# Side-chain edits to a minibinder against bacterial molybdopterin adenylyltransferase

The site on bacterial molybdopterin adenylyltransferase posed a problem of mixed chemistry. A methionine-rich helix offered a nonpolar surface, but aspartates, a lysine and an arginine lay around it, so a binder had to cover the hydrophobic patch while accommodating charges of both signs. All structures and binding outcomes described here were predicted computationally, and none was measured experimentally.

Target sequence: METKPYQVGILTLSDKGACGEREDESGPLLKEMVSGIGKVLRYQIIADDQDKIMMMLSSWVDDLGLDLILTTGGTGLSPRDVTPQATLAVIDYQVPGMAEAMRAASMKITDRAMLSRAIVGVRHQTLIVNLPGSPRSVKENFEVLLPVLQHALDKLTGDTTDCALS

Starting 74-residue minibinder: QELTAIEYYFEAERSKRQGDEDGMVKYANRYIAKLRSGKVSVRAFTRKGALRMLELLEDFPEGQKLIEAILAKL

A model of the two together, with the target as the first chain:
């Protein structure tokens, strides 16, 4: 059955990426991985600043109406890691099972996965998914969600139908 | 493509970091126009964005005055 492509935003949180000192490899990887579900309408790299992250996330949900936002970076224990706090401040509620599934899968690879503070949440009708910063970790975590992501977005938008018959 | 007000702030910030002062001024003007249009839906973050924009515009007093006038109404 045909479904409309979901509108996706990719937000990389990186102090060095924001000032051009580091090439972002995780954003492009996410764009490739999500292409079967939706179209990336926005891709931005901003600094690890809690207010700036909250501003961008809120704007992408409230002003653009994106269906899915994927963040990469800022999910660990460093004092500069503020992505989960910024996400918590803007979401209406968490989807704990998705974060738990990603962490459980990563634990099979490394014990350091237990240090992740990544969350998944919903603001209005937008799913926001925190992902780690490295391309390898991004792939390992996001591929866990891919099998259910279409269904999750269908539920959130309530628009899974081909109700226009021609 | 038309950006959100918040996105115009980030484009102005990026332009300034890259030494592109013409770009910074262009995006700051678009930010101000977006705020004046009244089509900004993220009210809670409008003040934060304006304060951040004032920091970017320290060398551009005309832009600062316009943003300060908007802030006074928030």
């Amino acid at each position: 059955m045909e479904t409309k492509p979901y509108q996706v935003g990719i937000l990389t949180l990186s102090d060095k990426g924001a000032c051009g000192e580091r090439e972002d490899e995780s954003g492009p990887l996410l764009k490739e991985m999500v292409s079967g579900i939706g179209k990336v309408l926005r891709y931005q790299i901003i600094a690890d600043d809690q207010d700036k992250i909250m501003m961008m996330l809120s704007s992408w949900v409230d002003d653009l109406g994106l269906d899915l936002i994927l963040t990469t970076g800022g999910t660990g224990l460093s004092p500069r890691d503020v992505t989960p706090q910024a996400t918590l401040a803007v979401i209406d509620y968490q989807v704990p099972g998705m974060a738990e599934a990603m962490r459980a899968a990563s634990m099979k690879i490394t014990d350091r996965a237990m240090l992740s503070r990544a969350i998944v949440g919903v603001r209005h009708q937008t799913l926001i998914v925190n992902l780690p910063g490295s391309p390898r970790s991004v792939k390992e975590n996001f591929e866990v969600l891919l099998p259910v992501l279409q269904h999750a977005l269908d539920k959130l938008t309530g628009d899974t139908t081909d109700c226009a018959l021609s | 493509q038309e950006l959100t007000a918040i996105e115009y702030y980030f484009e102005a910030e990026r332009s300034k970091r890259q030494g592109d002062e013409d770009g910074m001024v262009k995006y700051a003007n678009r930010y101000i126009a977006k705020l004046r249009s009244g089509k900004v839906s993220v009210r809670a973050f409008t003040r934060k964005g304006a304060l951040r924009m004032l920091e970017l515009l320290e060398d551009f007093p005309e832009g600062q005055k316009l943003i300060e006038a908007i802030l006074a109404k928030l």

In the starting model, the binder's first helix laid I6 and F10 against target M55 and M56, respectively, while the loop after its second helix reached target S58, D62 and D63. Each round tested an edit against the baseline, the best design up to that point, and only edits that scored above it were carried forward.

## Round 1: R52Q

R52Q, in binder helix 3, scored far above the starting design and gave the new baseline. The arginine had formed salt bridges with target D49 and D51, but had also pressed against the positively charged target K52. Glutamine made no persistent contact. Relief of that repulsion may have outweighed the lost bridges, although other contacts shifted too: binder E7 settled against target M56 and W60, and binder R17 came near target K52.

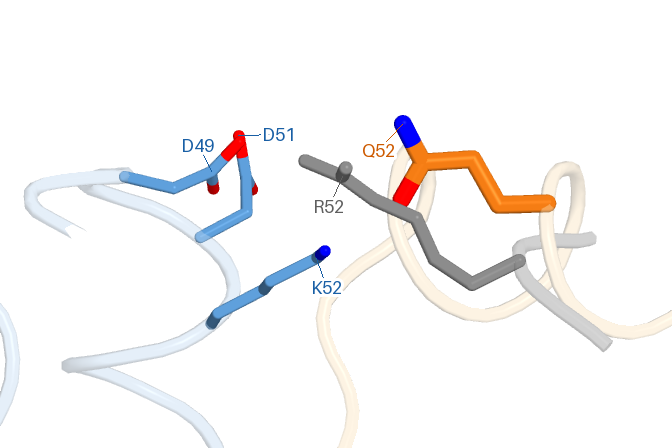
R52Q, with the old side chain in gray, the new one in orange, and target D49, D51 and K52 in blue. Only one of the repeated predictions is pictured each time, with dashes for its possible hydrogen bonds; the text follows the consensus of the predictions, so the two can differ.

## Round 2: S37T

S37T, in binder helix 2, scored level with the baseline and was not kept. Neither serine nor threonine engaged the target steadily, so the added methyl group apparently had little to act on.

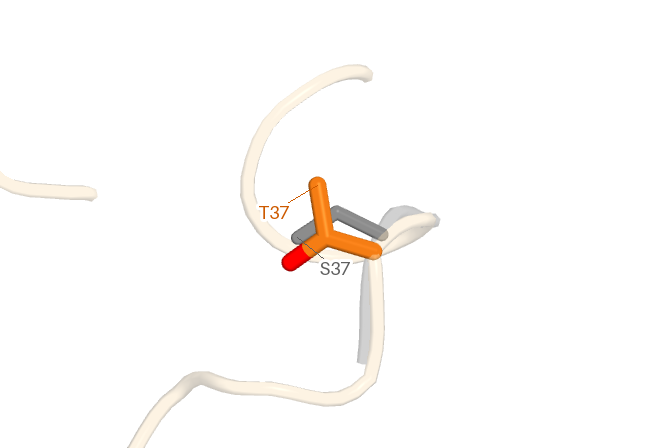
S37T, with no target residue near enough to be drawn.

## Round 3: L3Q

L3Q, in the binder's N-terminal loop, was disfavored by the calculation. Leucine and glutamine both merely grazed target R42, and binder R17 moved away from the like charge of target K52. These contacts did not explain the decline.

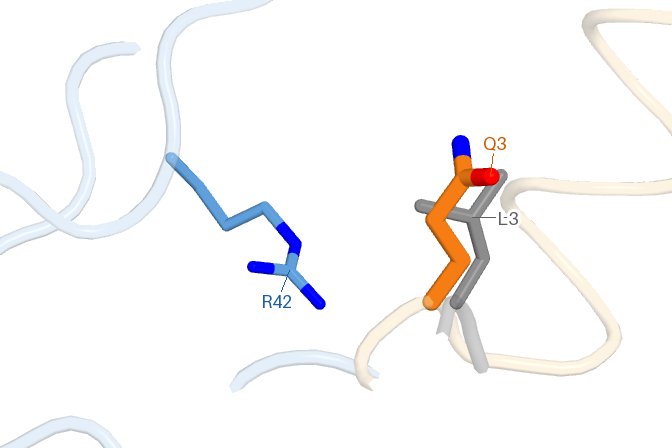
L3Q beside target R42.

## Round 4: F10Y

F10Y, in binder helix 1, left the prediction essentially unchanged. Phenylalanine had rested against target I46, K52 and M56. Tyrosine gave up I46 but hydrogen-bonded to the backbone of K52, suggesting an even trade of nonpolar contact for a polar one. Phenylalanine stayed.

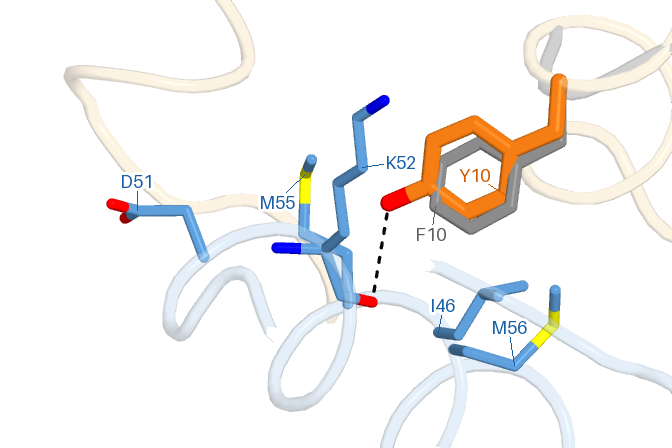
F10Y among target I46, D51, K52, M55 and M56.

## Round 5: R14K

R14K, further along binder helix 1, was neither favored nor disfavored. In the baseline, arginine only brushed target Q44 and I45, and lysine found no lasting partner. The edit preserved the charge and probably had little interaction to lose.

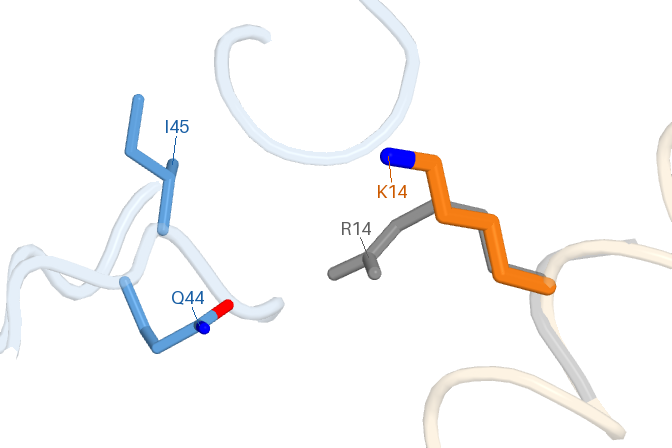
R14K near target Q44 and I45.

## Round 6: A44Y

A44Y, in the loop between binder helices 2 and 3, scored far below the baseline. Alanine had fitted against target S58 and S59, whereas tyrosine lay against S58, D62 and D63. Binder S41 lost its hydrogen bond to target D62, and binder F10 lost contact with target I46. The ring was plausibly too bulky to fit without disturbing the surrounding interface.

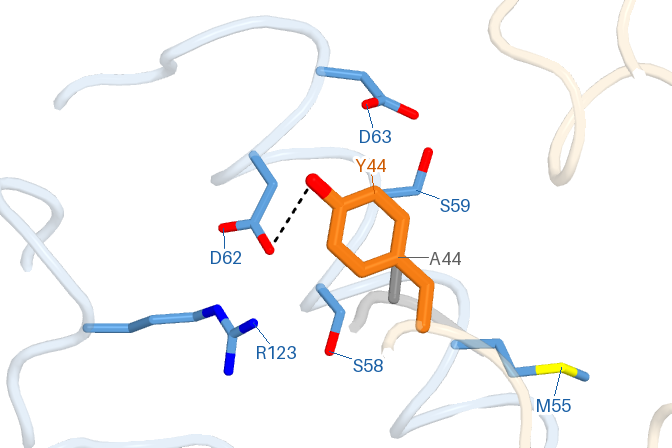
A44Y with target M55, S58, S59, D62, D63 and R123.

## Round 7: E7D

The calculation strongly disfavored E7D, in binder helix 1. Glutamate had formed a salt bridge with target R42 and a hydrogen bond with target W60, while lying against both residues and target M56. Aspartate retained the polar interactions but lost the packing. Its chain is one methylene shorter, which suggested that reach mattered even with the charge preserved. New contacts elsewhere, including a hydrogen bond from binder E11 to target Q44, did not compensate.

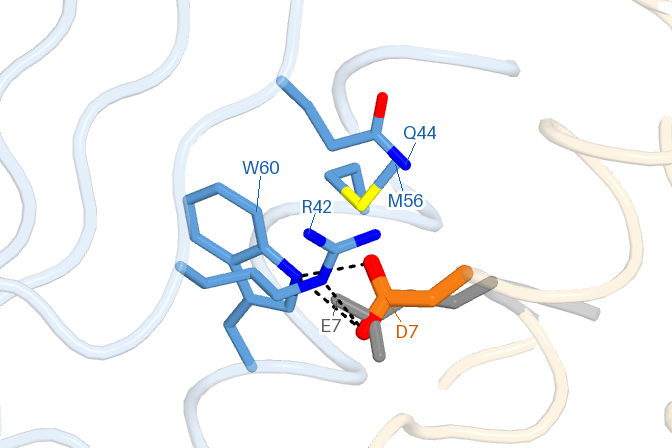
E7D with target R42, Q44, M56 and W60.

## Round 8: E7R

E7R, at the same binder position, scored far below the baseline. The variant could not be placed reliably on the target, so its contacts were unknown. A likely cause was that a longer, positive side chain replaced the carboxylate paired with target R42, turning attraction into repulsion.

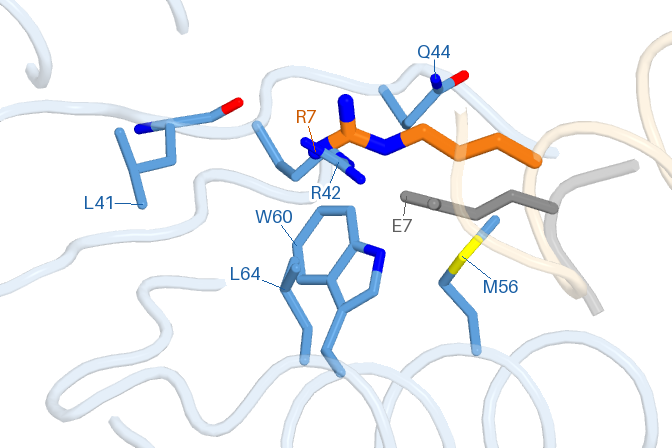
E7R laid onto the earlier design's pose, with target L41, R42, Q44, M56, W60 and L64.

## Round 9: S41Y

S41Y, in the loop after binder helix 2, was heavily disfavored. Serine had hydrogen-bonded to target D62 and, through its backbone, to target D63. Tyrosine still touched D62 but made neither bond. Although both residues carry a hydroxyl, tyrosine holds it much further from the backbone, which probably did not suit a loop lying so close to these carboxylates.

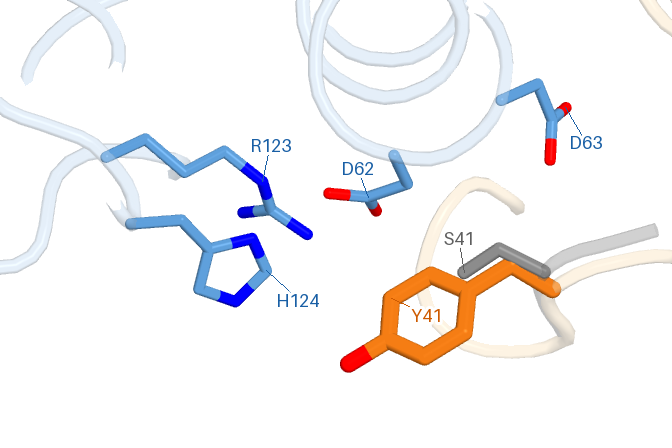
S41Y near target D62, D63, R123 and H124.

## Round 10: T4Q

With T4Q, in the binder's N-terminal loop, the design fell far below the baseline. Threonine had hydrogen-bonded to target S59 and rested on target D63. Glutamine only skimmed these residues and their neighbors, and binder I6 also lost contact with S59. A short hydroxyl-bearing side chain appeared to suit this spot better than a long, flexible amide.

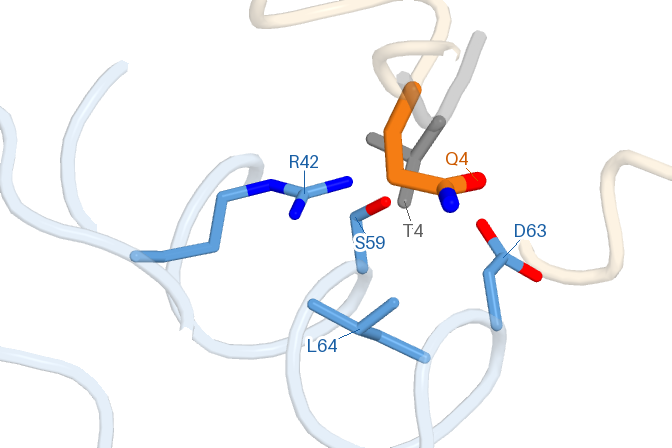
T4Q with target R42, S59, D63 and L64.

## Round 11: T46Y

T46Y, in the loop before binder helix 3, was strongly disfavored by the calculation. Threonine had matched a mixed surface, hydrogen-bonding to target D51 while touching target M54 and M55. Tyrosine instead bonded to and lay against target D63, toward the other end of that helix. This relocation suggested that the ring could not occupy the threonine's place and forced a different pose.

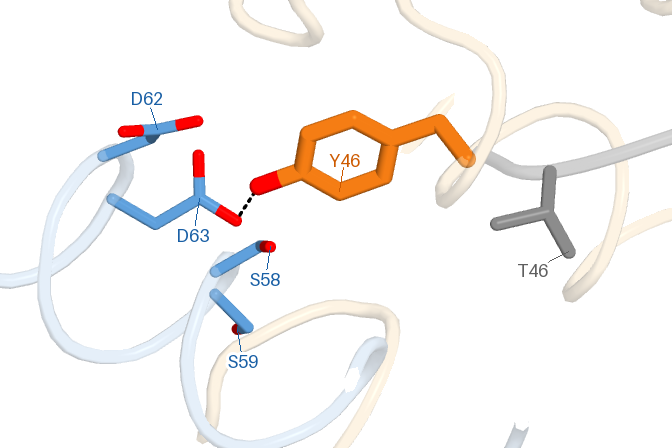
T46Y, with the old binder laid onto the new pose, beside target S58, S59, D62 and D63.

## Round 12: M53A

M53A, in binder helix 3, scored far below the baseline. Methionine had lain against target M55, whereas alanine made no steady contact. Binder S41 also lost its backbone hydrogen bond to target D63. Truncation probably uncovered part of the hydrophobic patch and loosened the adjoining loop.

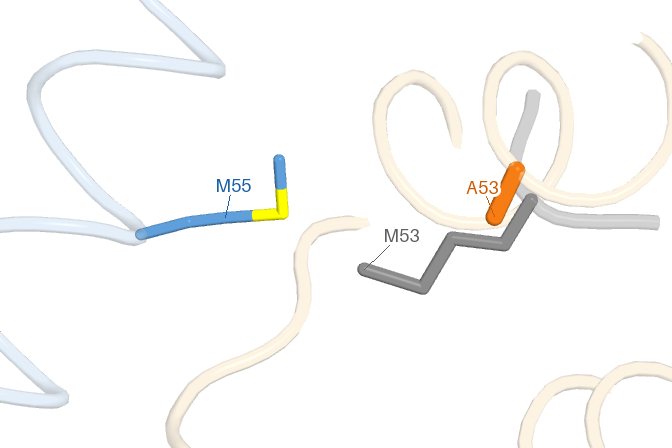
M53A opposite target M55.

## Round 13: R17K

R17K, in binder helix 1, made no appreciable difference and was not adopted. Both side chains placed a positive charge near target K52, so any repulsion presumably persisted.

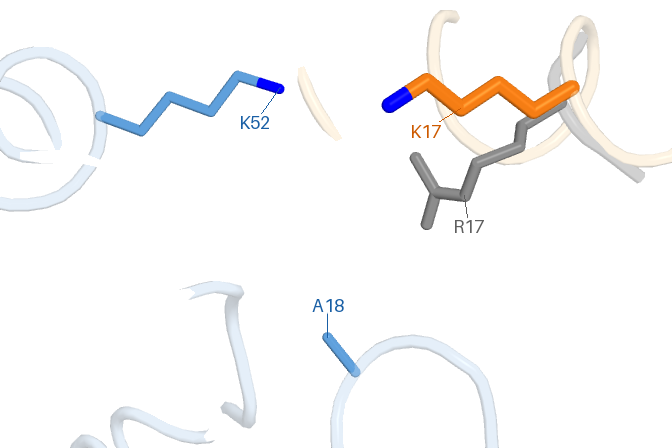
R17K near target A18 and K52.

## Round 14: E2K

E2K, near the binder's N-terminus, scored below the baseline. The backbone hydrogen bond to target R42 survived, although binder E7 no longer rested against target W60. Reversing the charge may have made this end of the binder less compatible with the target arginine, but no direct side-chain contact established that.

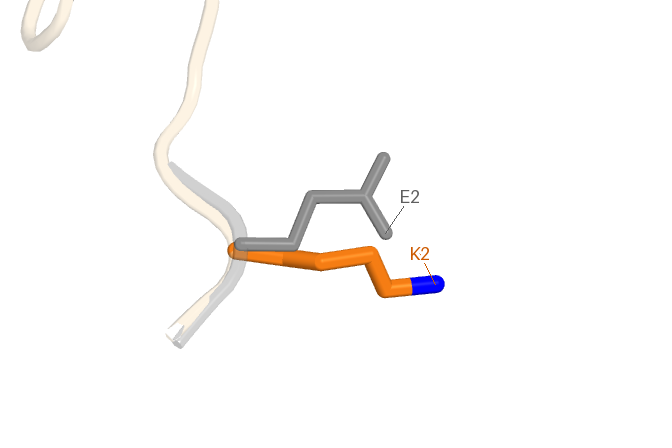
E2K, with no target residue close enough to be drawn.

## Round 15: E2D

E2D scored on a par with the baseline, and glutamate was retained. Aspartate preserved both the negative charge and the backbone hydrogen bond to target R42. Together with E2K, this suggested that charge mattered more than length at binder position 2.

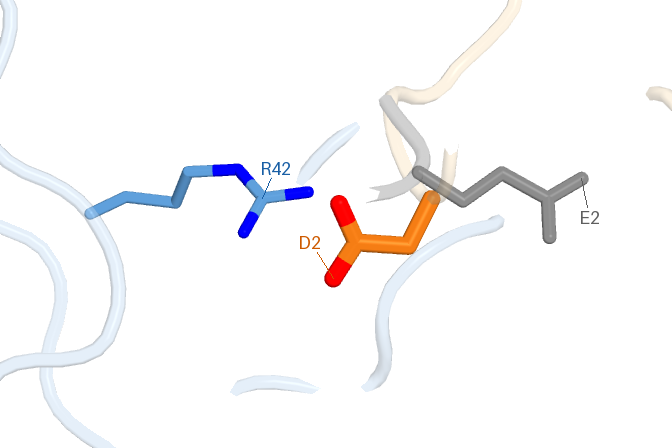
E2D beside target R42.

## Round 16: Y31M

Y31M, in binder helix 2, was favored by the calculation and entered the baseline. Neither residue made steady contact with the target. Elsewhere, binder E7 lost contact with target M56, and binder A44 with target S59, so the interface did not explain the gain. Better packing within the binder was possible but unconfirmed.

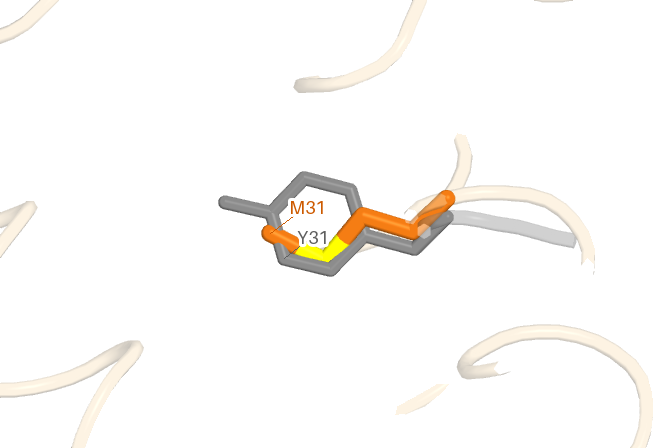
Y31M, with no target residue within drawing range.

## Round 17: A44V

A44V scored about the same as the new baseline and was not kept. Alanine touched only target S58, while valine also reached target S59 and D62. In exchange, binder S41 lost its packing against D62, and binder T46 against target M55. The loop seemed to accommodate a modest increase in size, unlike the earlier tyrosine, without net benefit.

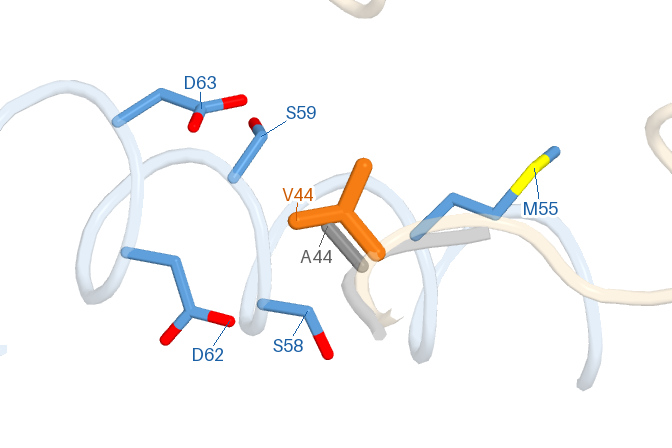
A44V with target M55, S58, S59, D62 and D63.

## The design carrying R52Q and Y31M

The best design overall combined R52Q and Y31M. It scored far above the start, and its interface was predicted with confidence.

Final sequence: QELTAIEYYFEAERSKRQGDEDGMVKYANRMIAKLRSGKVSVRAFTRKGALQMLELLEDFPEGQKLIEAILAKL

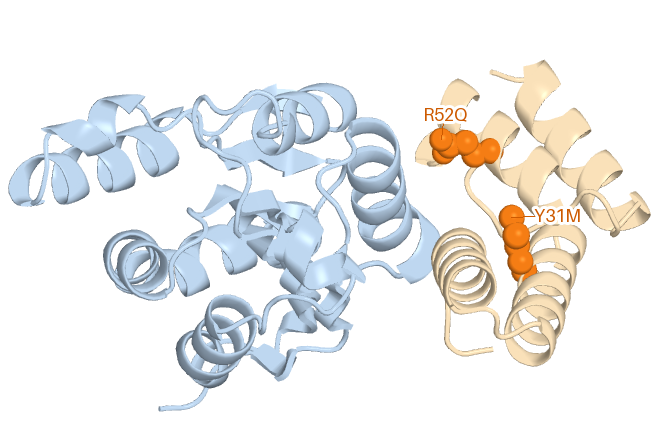
The final complex, with the target in pale blue, the binder in pale orange, and the side chains changed by R52Q and Y31M as orange spheres.

The predictions favored nonpolar cover for the target's methionines, with binder I6 and M53 on target M55 and an aromatic ring, phenylalanine or tyrosine, at binder position 10 on target M56. Around this patch they favored closely fitted polar groups: glutamate at binder position 7 for target R42 and W60, threonine at 4 for target S59, serine at 41 for target D62 and D63, and threonine at 46 for target D51. Binder position 44 accepted alanine or valine, and position 2 either acidic residue.

The predictions disfavored tyrosine at binder loop positions 41, 44 and 46, shorter side chains at 7 and 53, glutamine at 3 and 4, and positive charge at 2 and 7, near target R42. Away from the interface, they preferred methionine to tyrosine at binder position 31. At binder position 52 they favored neutral glutamine over an arginine that formed salt bridges but sat against target K52.